# Nanobody substitutions at the interface with bacterial aldoketomutase

The target is a bacterial aldoketomutase: MKFLWTTIYVTHLDESIAFYTELVGLKLLRRFAAGPGMELAFLGNGVEGETTVELLADSSQSAVQHGDFVSLGFAVESLDAMLETVKSKNIPVHSGPIETPASKFFTVKDPNGLSVQFFQAK

The starting nanobody, numbered sequentially along its chain, is: QVQLQESGGGLVQAGGSLRLSCAASGRTDIIYFMGWFRQAPGKEREFVATVLRTPGKKVYADFVKGRFTLSRDNAKNMVYLQMNSLKPEDTAVYYCGAKVLDPSTVYVEGVEYWGQGTQVTVSS

Predicted structure:
């Protein structure tokens, strides 16, 4: 059994792609429409056999609510650098930074309100 | 890699019903969505309805809203278009189309595979 992808419903596809490519550093692997008002994008690191993130924009949806029950985690080489980057882009820190003996991390919200955590192992 | 076979077209009087079928064969494991498109004489092929493999979400064109219903039999790799309250304006060749996600090498936008089409004729 392979973990192929996770699906995230989004309000605006271009804005969500920009967040995950420009801030997070993922690559846009595929983008296509499945019909009027239904657009999809697959994002990942561009490596063979990886698990990807599918963004699904459905214009028949008025708004999306992800709640606080799901988050995505991304490893960074420098958490301090990422903190400066989100500050320079006027992206609020949602929680943290938190430091433990093994790690440090903080969370922001993506354009749809989904939690995104940046994590640095020590 | 994927073959699509339509059936169920024919002649019907206005207000009648038809059920179209599309059978997929070959590399059906890579199909992401399947659906129906139509082309009237002298017109461009137009979207009718699609269903995504996962989560099974369906999209319909506005002009068929409430009259046509798309359904799927996953075990048989079949999609169906139930067409009710047919109008002479629905007269067209109906094509099954499939979008695939092949992880191997080639990115392709839009529908990659088409069936041969089935004629639907609605008389007044």
């Amino acid at each position: 059994m392979k973990f192929l992808w996770t699906t995230i419903y989004v309000t605006h596809l271009d804005e969500s792609i920009a967040f995950y490519t420009e801030l997070v550093g993922l690559k846009l692997l595929r983008r296509f429409a499945a019909g009027p008002g239904m657009e999809l994008a697959f994002l990942g690191n561009g490596v063979e056999g990886e698990t990807t993130v599918e963004l699904l924009a459905d214009s028949s949806q008025s708004a999306v609510q992800h709640g606080d029950f799901v988050s995505l985690g991304f490893a960074v080489e420098s958490l301090d650098a990422m903190l400066e980057t989100v500050k320079s882009k006027n992206i609020p820190v949602h929680s943290g930074p938190i430091e433990t003996p093994a790690s440090k991390f903080f969370t922001v919200k993506d354009p749809n309100g989904l939690s995104v955590q940046f994590f640095q192992a020590k | 890699q994927v073959q699509l076979q339509e059936s169920g077209g024919g002649l019907v009087q206005a207000g009648g019903s038809l059920r179209l079928s599309c059978a997929a064969s070959g590399r059906t494991d890579i199909i992401y969505f399947m659906g129906w498109f139509r082309q009237a004489p002298g017109k461009e092929r137009e979207f009718v309805a699609t269903v995504l493999r996962t989560p099974g979400k369906k999209v319909y064109a506005d002009f068929v809203k409430g009259r046509f219903t798309l359904s799927r039999d996953n075990a048989k790799n079949m999609v169906y278009l139930q067409m009710n309250s047919l109008k002479p304006e629905d007269t067209a060749v109906y094509y099954c189309g499939a979008k695939v996600l092949d992880p191997s090498t080639v990115y392709v936008e839009g529908v990659e595979y088409w069936g041969q089409g089935t004629q639907v004729t609605v008389s007044s």

All structures and effects on binding described here come from computation, and none has been measured.

## CDR2 and CDR3 contacts

The first design carries Leu52Asp + Asp102Pro. In the starting nanobody, Leu52 of CDR2 lightly touches the target's Ala34, Leu40 and Leu56, and Asp102 of CDR3 makes a backbone hydrogen bond to the target's Arg30. The pair is computed to be strongly unfavorable, and no reliable pose is found. Aspartate may bring a charge against nonpolar side chains, while proline removes a backbone NH and restricts the loop. Either could be responsible.

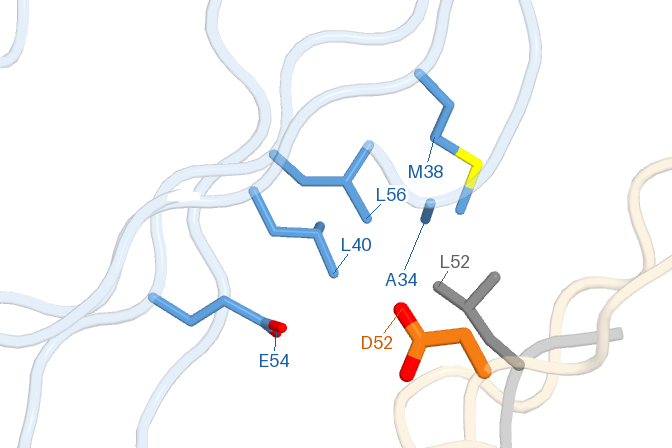
Leu52Asp beside the target's Ala34, Leu40 and Leu56, with the old side chain in gray, the new one in orange and target residues in blue. Here and below, any dashes link polar atoms that lie close in one sampled model; the description keeps to bonds found in a majority of the models.

Lys57Ile + Tyr107Lys is built on the same parent. Lys57 lies against the target's Tyr9 and Met38 and forms a salt bridge with Asp58, while Tyr107 rests on the target's Arg30 and Arg31, bonding to the latter's backbone. The computed effect is neutral, and the parent stays. Ile57 only grazes its neighbors and Lys107 holds no lasting contact, which suggests that neither the salt bridge nor the tyrosine is essential.

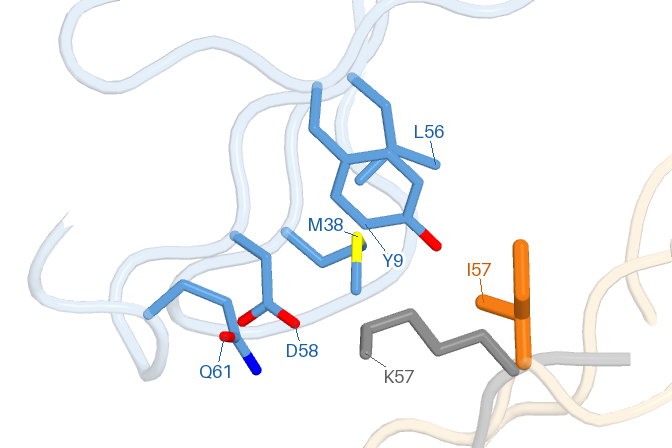
Lys57Ile with the target's Tyr9, Met38, Leu56 and Asp58.

Pro55His + Glu109Gly replaces two residues that only brush the target, Pro55 at Tyr9 and Glu109 at Arg31. This design is computed to be favorable and becomes the parent. His55 packs against the target's Tyr9 and hydrogen bonds to it, as a polar aromatic ring can, whereas Gly109 makes only faint contact with the target's Phe32. The binder's Leu52 and Lys57 also gain packing, though Tyr107 loses its hydrogen bond. The histidine is the more visible explanation, but added flexibility from glycine may contribute.

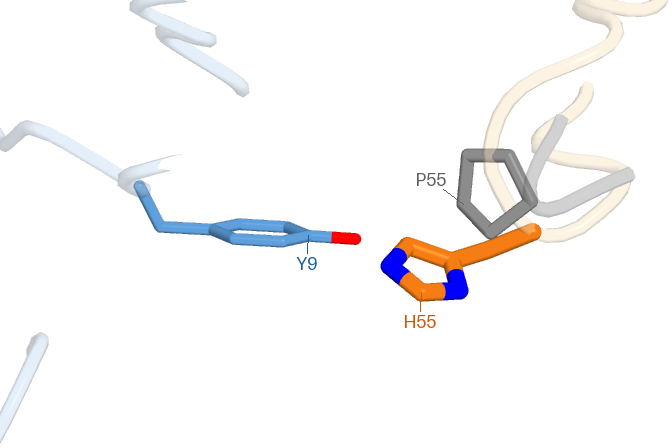
Pro55His next to the target's Tyr9.

In the new parent, Lys57 contacts the target's Tyr9, Met38, Leu56 and Asp58, and Val106 sits against the target's Leu29. Substituting both, as Lys57Pro + Val106Asn, is computed to be unfavorable. Pro57 retains only Met38, and Asn106 trades nonpolar packing for glancing contacts. Since an earlier design tolerates losing the salt bridge, proline's backbone constraint or the polar residue beside Leu29 is the likelier cause.

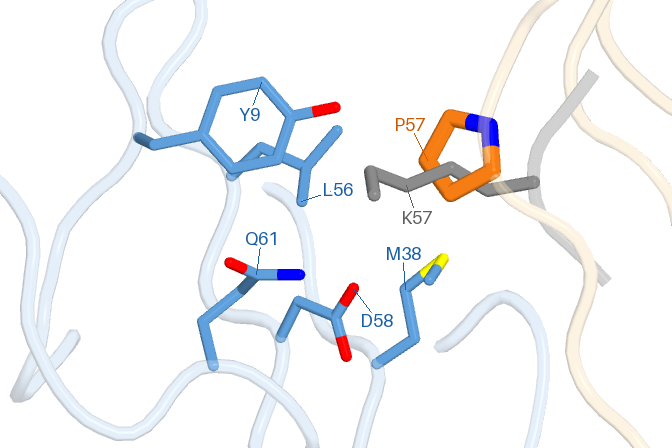
Lys57Pro with the target's Tyr9, Met38, Leu56 and Asp58.

## The aromatic patch and its surroundings

Leu101Phe + Pro103Leu alters CDR3, where Leu101 nestles among the target's Trp5, Phe32 and Phe42 and Pro103 just reaches the target's Arg30. The computed result is unfavorable. Phe101 keeps Trp5 but loses both phenylalanines, and Leu103 adds no real packing. A rigid ring probably cannot occupy the space that leucine fills.

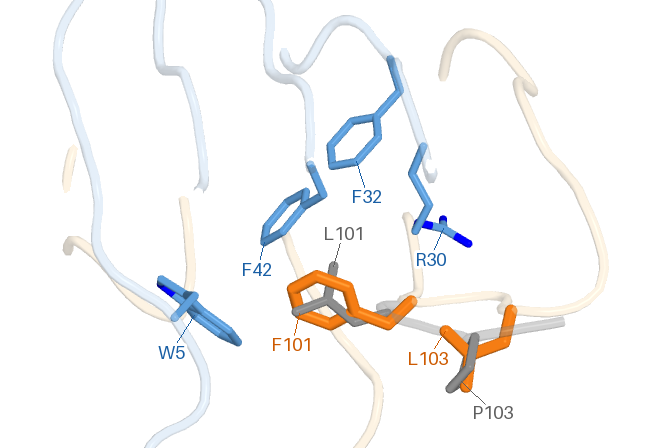
Leu101Phe + Pro103Leu near the target's Trp5, Arg30, Phe32 and Phe42.

Lys57Gly + Leu101Ile removes the side chain that bridges to the target's Asp58 and reshapes the one among its three aromatic residues. The combination is computed to be unfavorable, and the binder cannot be placed with confidence. Isoleucine branches closer to the backbone than leucine and may fit poorly, while glycine may loosen CDR2. The two effects cannot be separated.

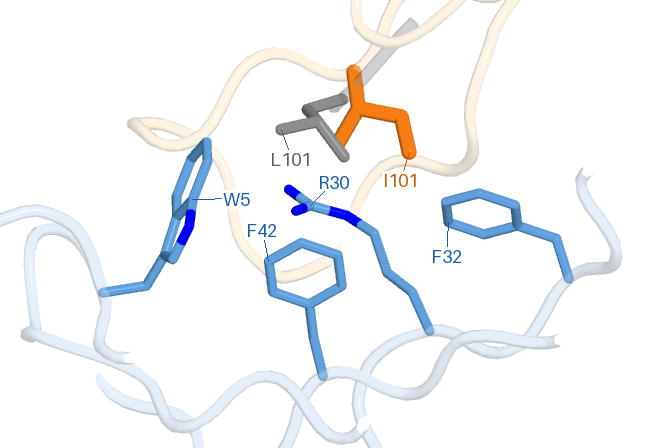
Leu101Ile among the target's Trp5, Phe32 and Phe42.

The next design is Tyr107Glu + Glu112Asp. Tyr107 now lies on the target's Leu28, and Glu112 has no persistent contact. Together the substitutions are computed to be favorable, and both are carried forward. Glu107 only skims the target's Arg30, and Asp112 remains off the interface. Elsewhere the binder's Arg53 gains packing on the target's Trp5, while Leu52 and Val59 each lose some. An acidic residue near Arg30 may help electrostatically, but the contacts offer no clear explanation.

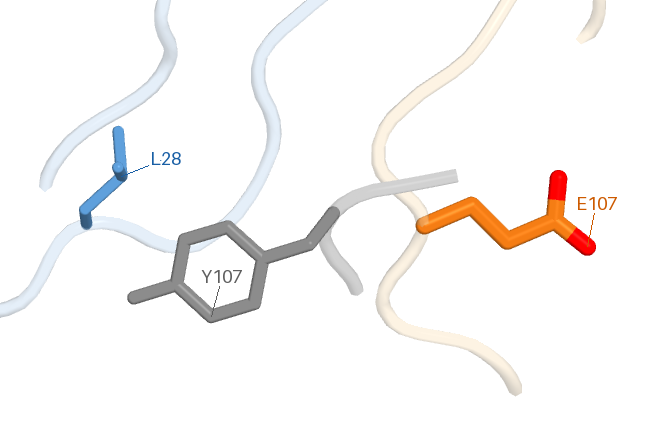
Tyr107Glu and the target's Leu28.

Tyr32Arg + Thr50Trp involves CDR1 and CDR2. The binder's Tyr32 packs among the target's Trp5, Phe32, Leu40 and Phe42 and hydrogen bonds to Glu54, while Thr50 bonds to the backbone of the target's Ala34. A strongly unfavorable effect is computed, with no dependable pose. Arginine could pair with the glutamate but would place a charge in largely nonpolar surroundings, and tryptophan may be too bulky for threonine's close approach to the target backbone.

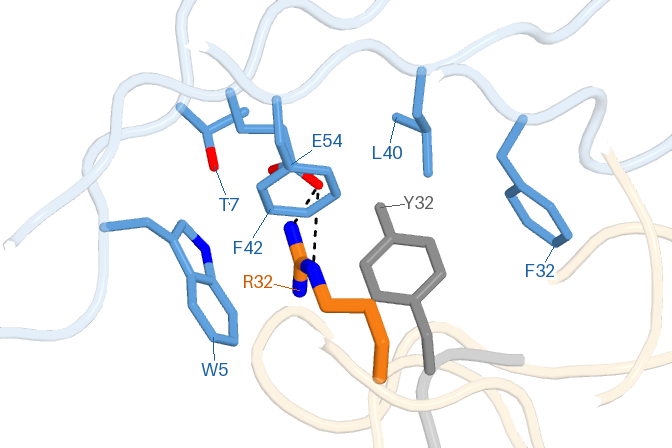
Tyr32Arg with the target's Trp5, Phe32, Leu40, Phe42 and Glu54.

Pro103Phe + Glu107Pro substitutes two CDR3 residues that are each in marginal contact with the target's Arg30. This pair is computed to be strongly favorable and gives the new parent. Phe103 packs against the target's Leu29, Arg30, Phe42 and Thr52, and Pro107 settles onto Arg30. The ring appears to cover a surface that neither proline nor leucine engages from position 103, and Pro107 may stiffen the loop. Neither substitution is tested alone.

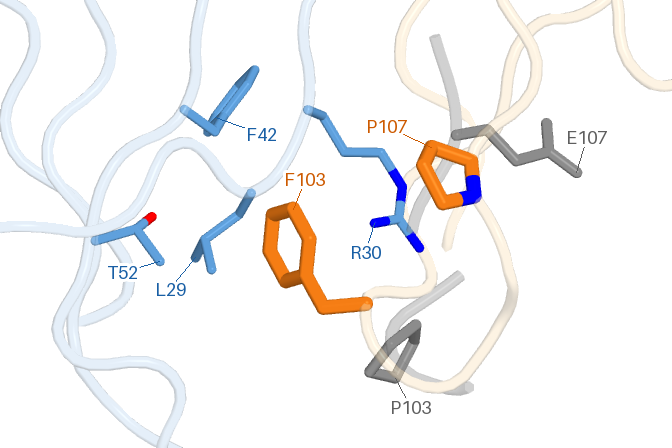
Pro103Phe + Glu107Pro with the target's Leu29, Arg30, Phe42 and Thr52.

In CDR1, Tyr32 contacts the target's Phe32, Leu40, Phe42 and Glu54, and Phe33 covers the target's Phe32 and Ala34. Tyr32Trp + Phe33Leu is computed to be strongly unfavorable. Trp32 still hydrogen bonds to Glu54 but no longer packs on Leu40, and Leu33 loses the target's Phe32. The binder's Thr54 also loses its contacts with the target's Glu54 and Leu56. The shapes of the original rings therefore seem to matter beyond the one hydrogen bond.

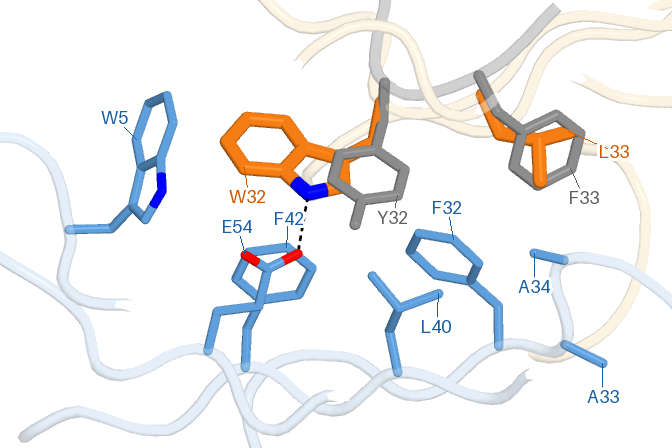
Tyr32Trp + Phe33Leu against the target's Phe32, Ala34, Leu40, Phe42 and Glu54.

## Contacts at the target's Arg30 and Glu54

Ser104Ala + Thr105Ile removes two hydroxyl groups from CDR3. Ser104 lightly touches the target's Arg30, and Thr105 hydrogen bonds to it through both backbone and side chain. The outcome is computed to be strongly unfavorable. Ala104 has no stable contact, and Ile105 keeps only the backbone bond. The binder's Lys99 ends up near the like charge of Arg30, and its Arg53 and Thr54 lose packing. The threonine hydroxyl plausibly helps hold the loop against the arginine.

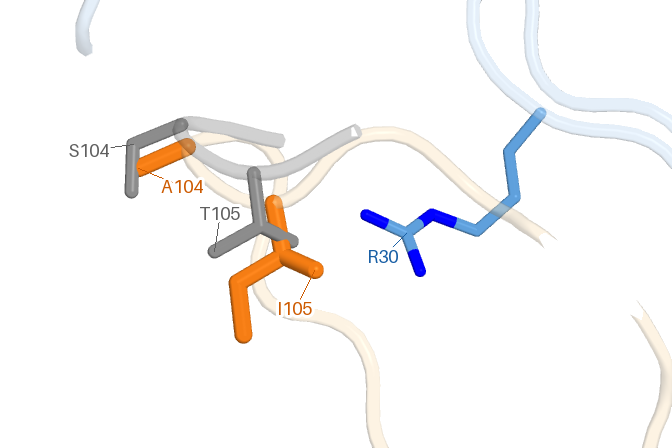
Thr105Ile + Ser104Ala beside the target's Arg30.

Arg53Val + Thr105Tyr replaces the same threonine along with the CDR2 arginine that lies on the target's Trp5. It is computed to be unfavorable. Val53 makes no lasting contact, and Tyr105 retains only the backbone bond to Arg30, its hydroxyl presumably too far out to stand in for threonine's. CDR2 also rearranges, with His55 taking over the target's Glu54 and Leu56 from Thr54.

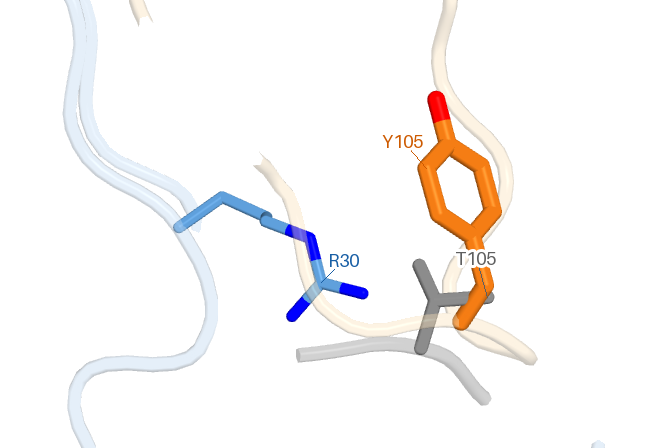
Thr105Tyr beside the target's Arg30.

With Lys99Ile + Thr105Leu, the residues replaced are a lysine resting on the target's Phe32 and, again, the threonine bonded to Arg30. The computed effect is strongly unfavorable. Ile99 preserves the Phe32 packing, but Leu105 loses steady contact altogether. Although the binder gains some contacts, including a backbone bond from Val100 to Arg30, its Thr50 and Leu52 release the target's Ala34. The missing Thr105 side-chain bond is common to all three designs that alter this position, making it a likely contributor.

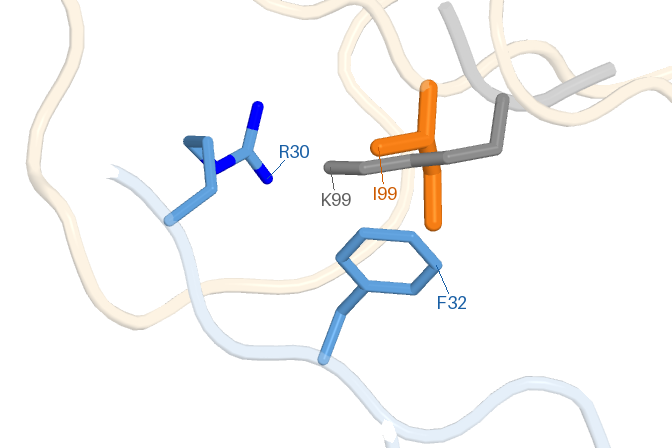
Lys99Ile with the target's Arg30 and Phe32.

Thr54Arg + Lys57Ile lies entirely in CDR2. The binder's Thr54 hydrogen bonds to the target's Glu54 and packs on Leu56, while Lys57 contacts the target's Tyr9, Met38, Leu56 and Asp58. The design is computed to be about neutral, so the parent is retained. Arg54 forms a salt bridge with Glu54 and takes over Trp5 from the binder's Arg53, Ile57 keeps only Met38, and His55 shifts from the target's Tyr9 to Thr7 and Glu54. The gains and losses appear to balance.

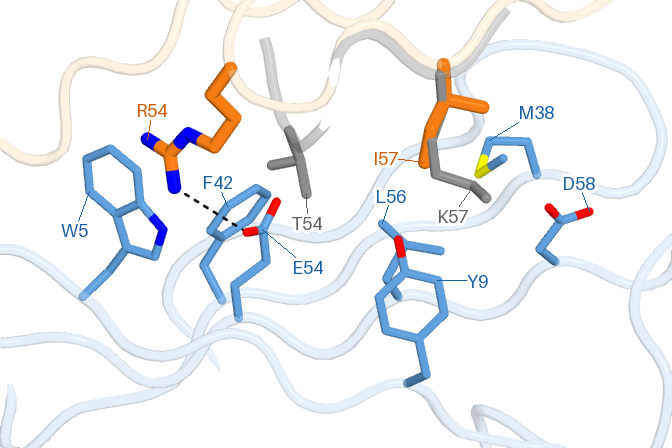
Lys57Ile + Thr54Arg with the target's Trp5, Tyr9, Met38, Glu54 and Asp58.

Arg53Asn + Leu101Phe replaces the arginine on the target's Trp5 and the leucine against its Phe32 and Phe42. This pairing is computed to be strongly unfavorable. Asn53 has no consistent contact, and Phe101 again reaches Trp5 at the expense of both phenylalanines. His55 also replaces Thr54 at the target's Glu54 and Leu56, as it does in the Val53 design. A poor fit of the ring at 101 and a short side chain at 53 may both contribute.

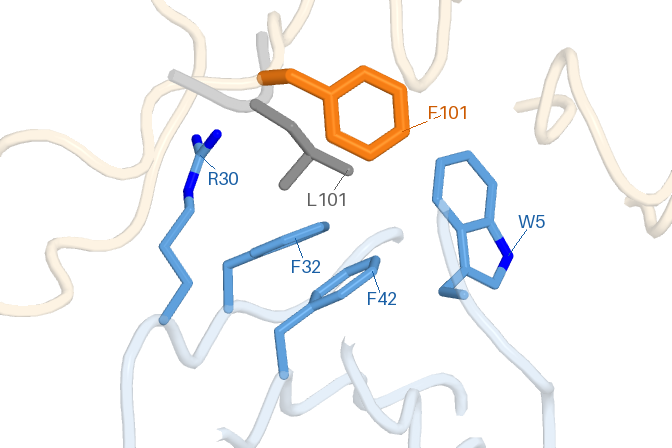
Leu101Phe among the target's Trp5, Phe32 and Phe42.

## The interface as a whole

The best design carries Pro55His + Pro103Phe + Tyr107Pro + Glu109Gly + Glu112Asp. It is computed to be far more favorable than the starting nanobody, and its interface is predicted with confidence.

Its sequence is: QVQLQESGGGLVQAGGSLRLSCAASGRTDIIYFMGWFRQAPGKEREFVATVLRTHGKKVYADFVKGRFTLSRDNAKNMVYLQMNSLKPEDTAVYYCGAKVLDFSTVPVGGVDYWGQGTQVTVSS

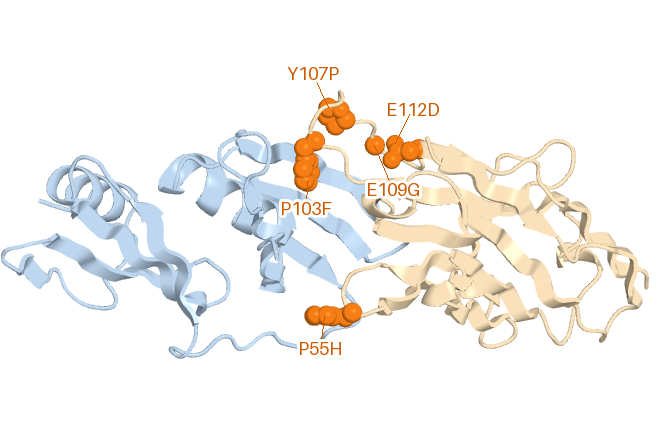
The final complex, with the target in pale blue, the binder in pale orange and side chains that differ from the start as orange spheres.

Because substitutions come in pairs, preferences at single positions remain inferences. The predictions favor close nonpolar packing on the target's Phe32, Leu40 and Phe42, supplied by the binder's Tyr32, Phe33 and Leu101, with the tyrosine also bonding to the target's Glu54. Around the target's Leu29 and Arg30, they favor an aromatic ring at binder position 103, proline at 107, the small hydroxyl side chain of Thr105 and the backbone bond from Asp102.

In CDR2, the predictions favor a small polar residue at 50 and a nonpolar one at 52 beside the target's Ala34, a long side chain at 53 on Trp5, a hydrogen-bond donor at 54 for Glu54, and histidine at 55 near Tyr9. Binder position 57 accepts lysine or isoleucine, so its salt bridge appears optional. The binder's Phe47 and Val59, never varied, cover the target's Gly35 and Pro36.

The predictions disfavor designs that introduce charge at binder position 32 or 52, reshape the side chains at 32, 33 or 101, add bulk at 50, shorten 53, or replace Thr105 with a larger residue. Designs with proline at 57 or 102, or glycine at 57, are likewise computed to be unfavorable.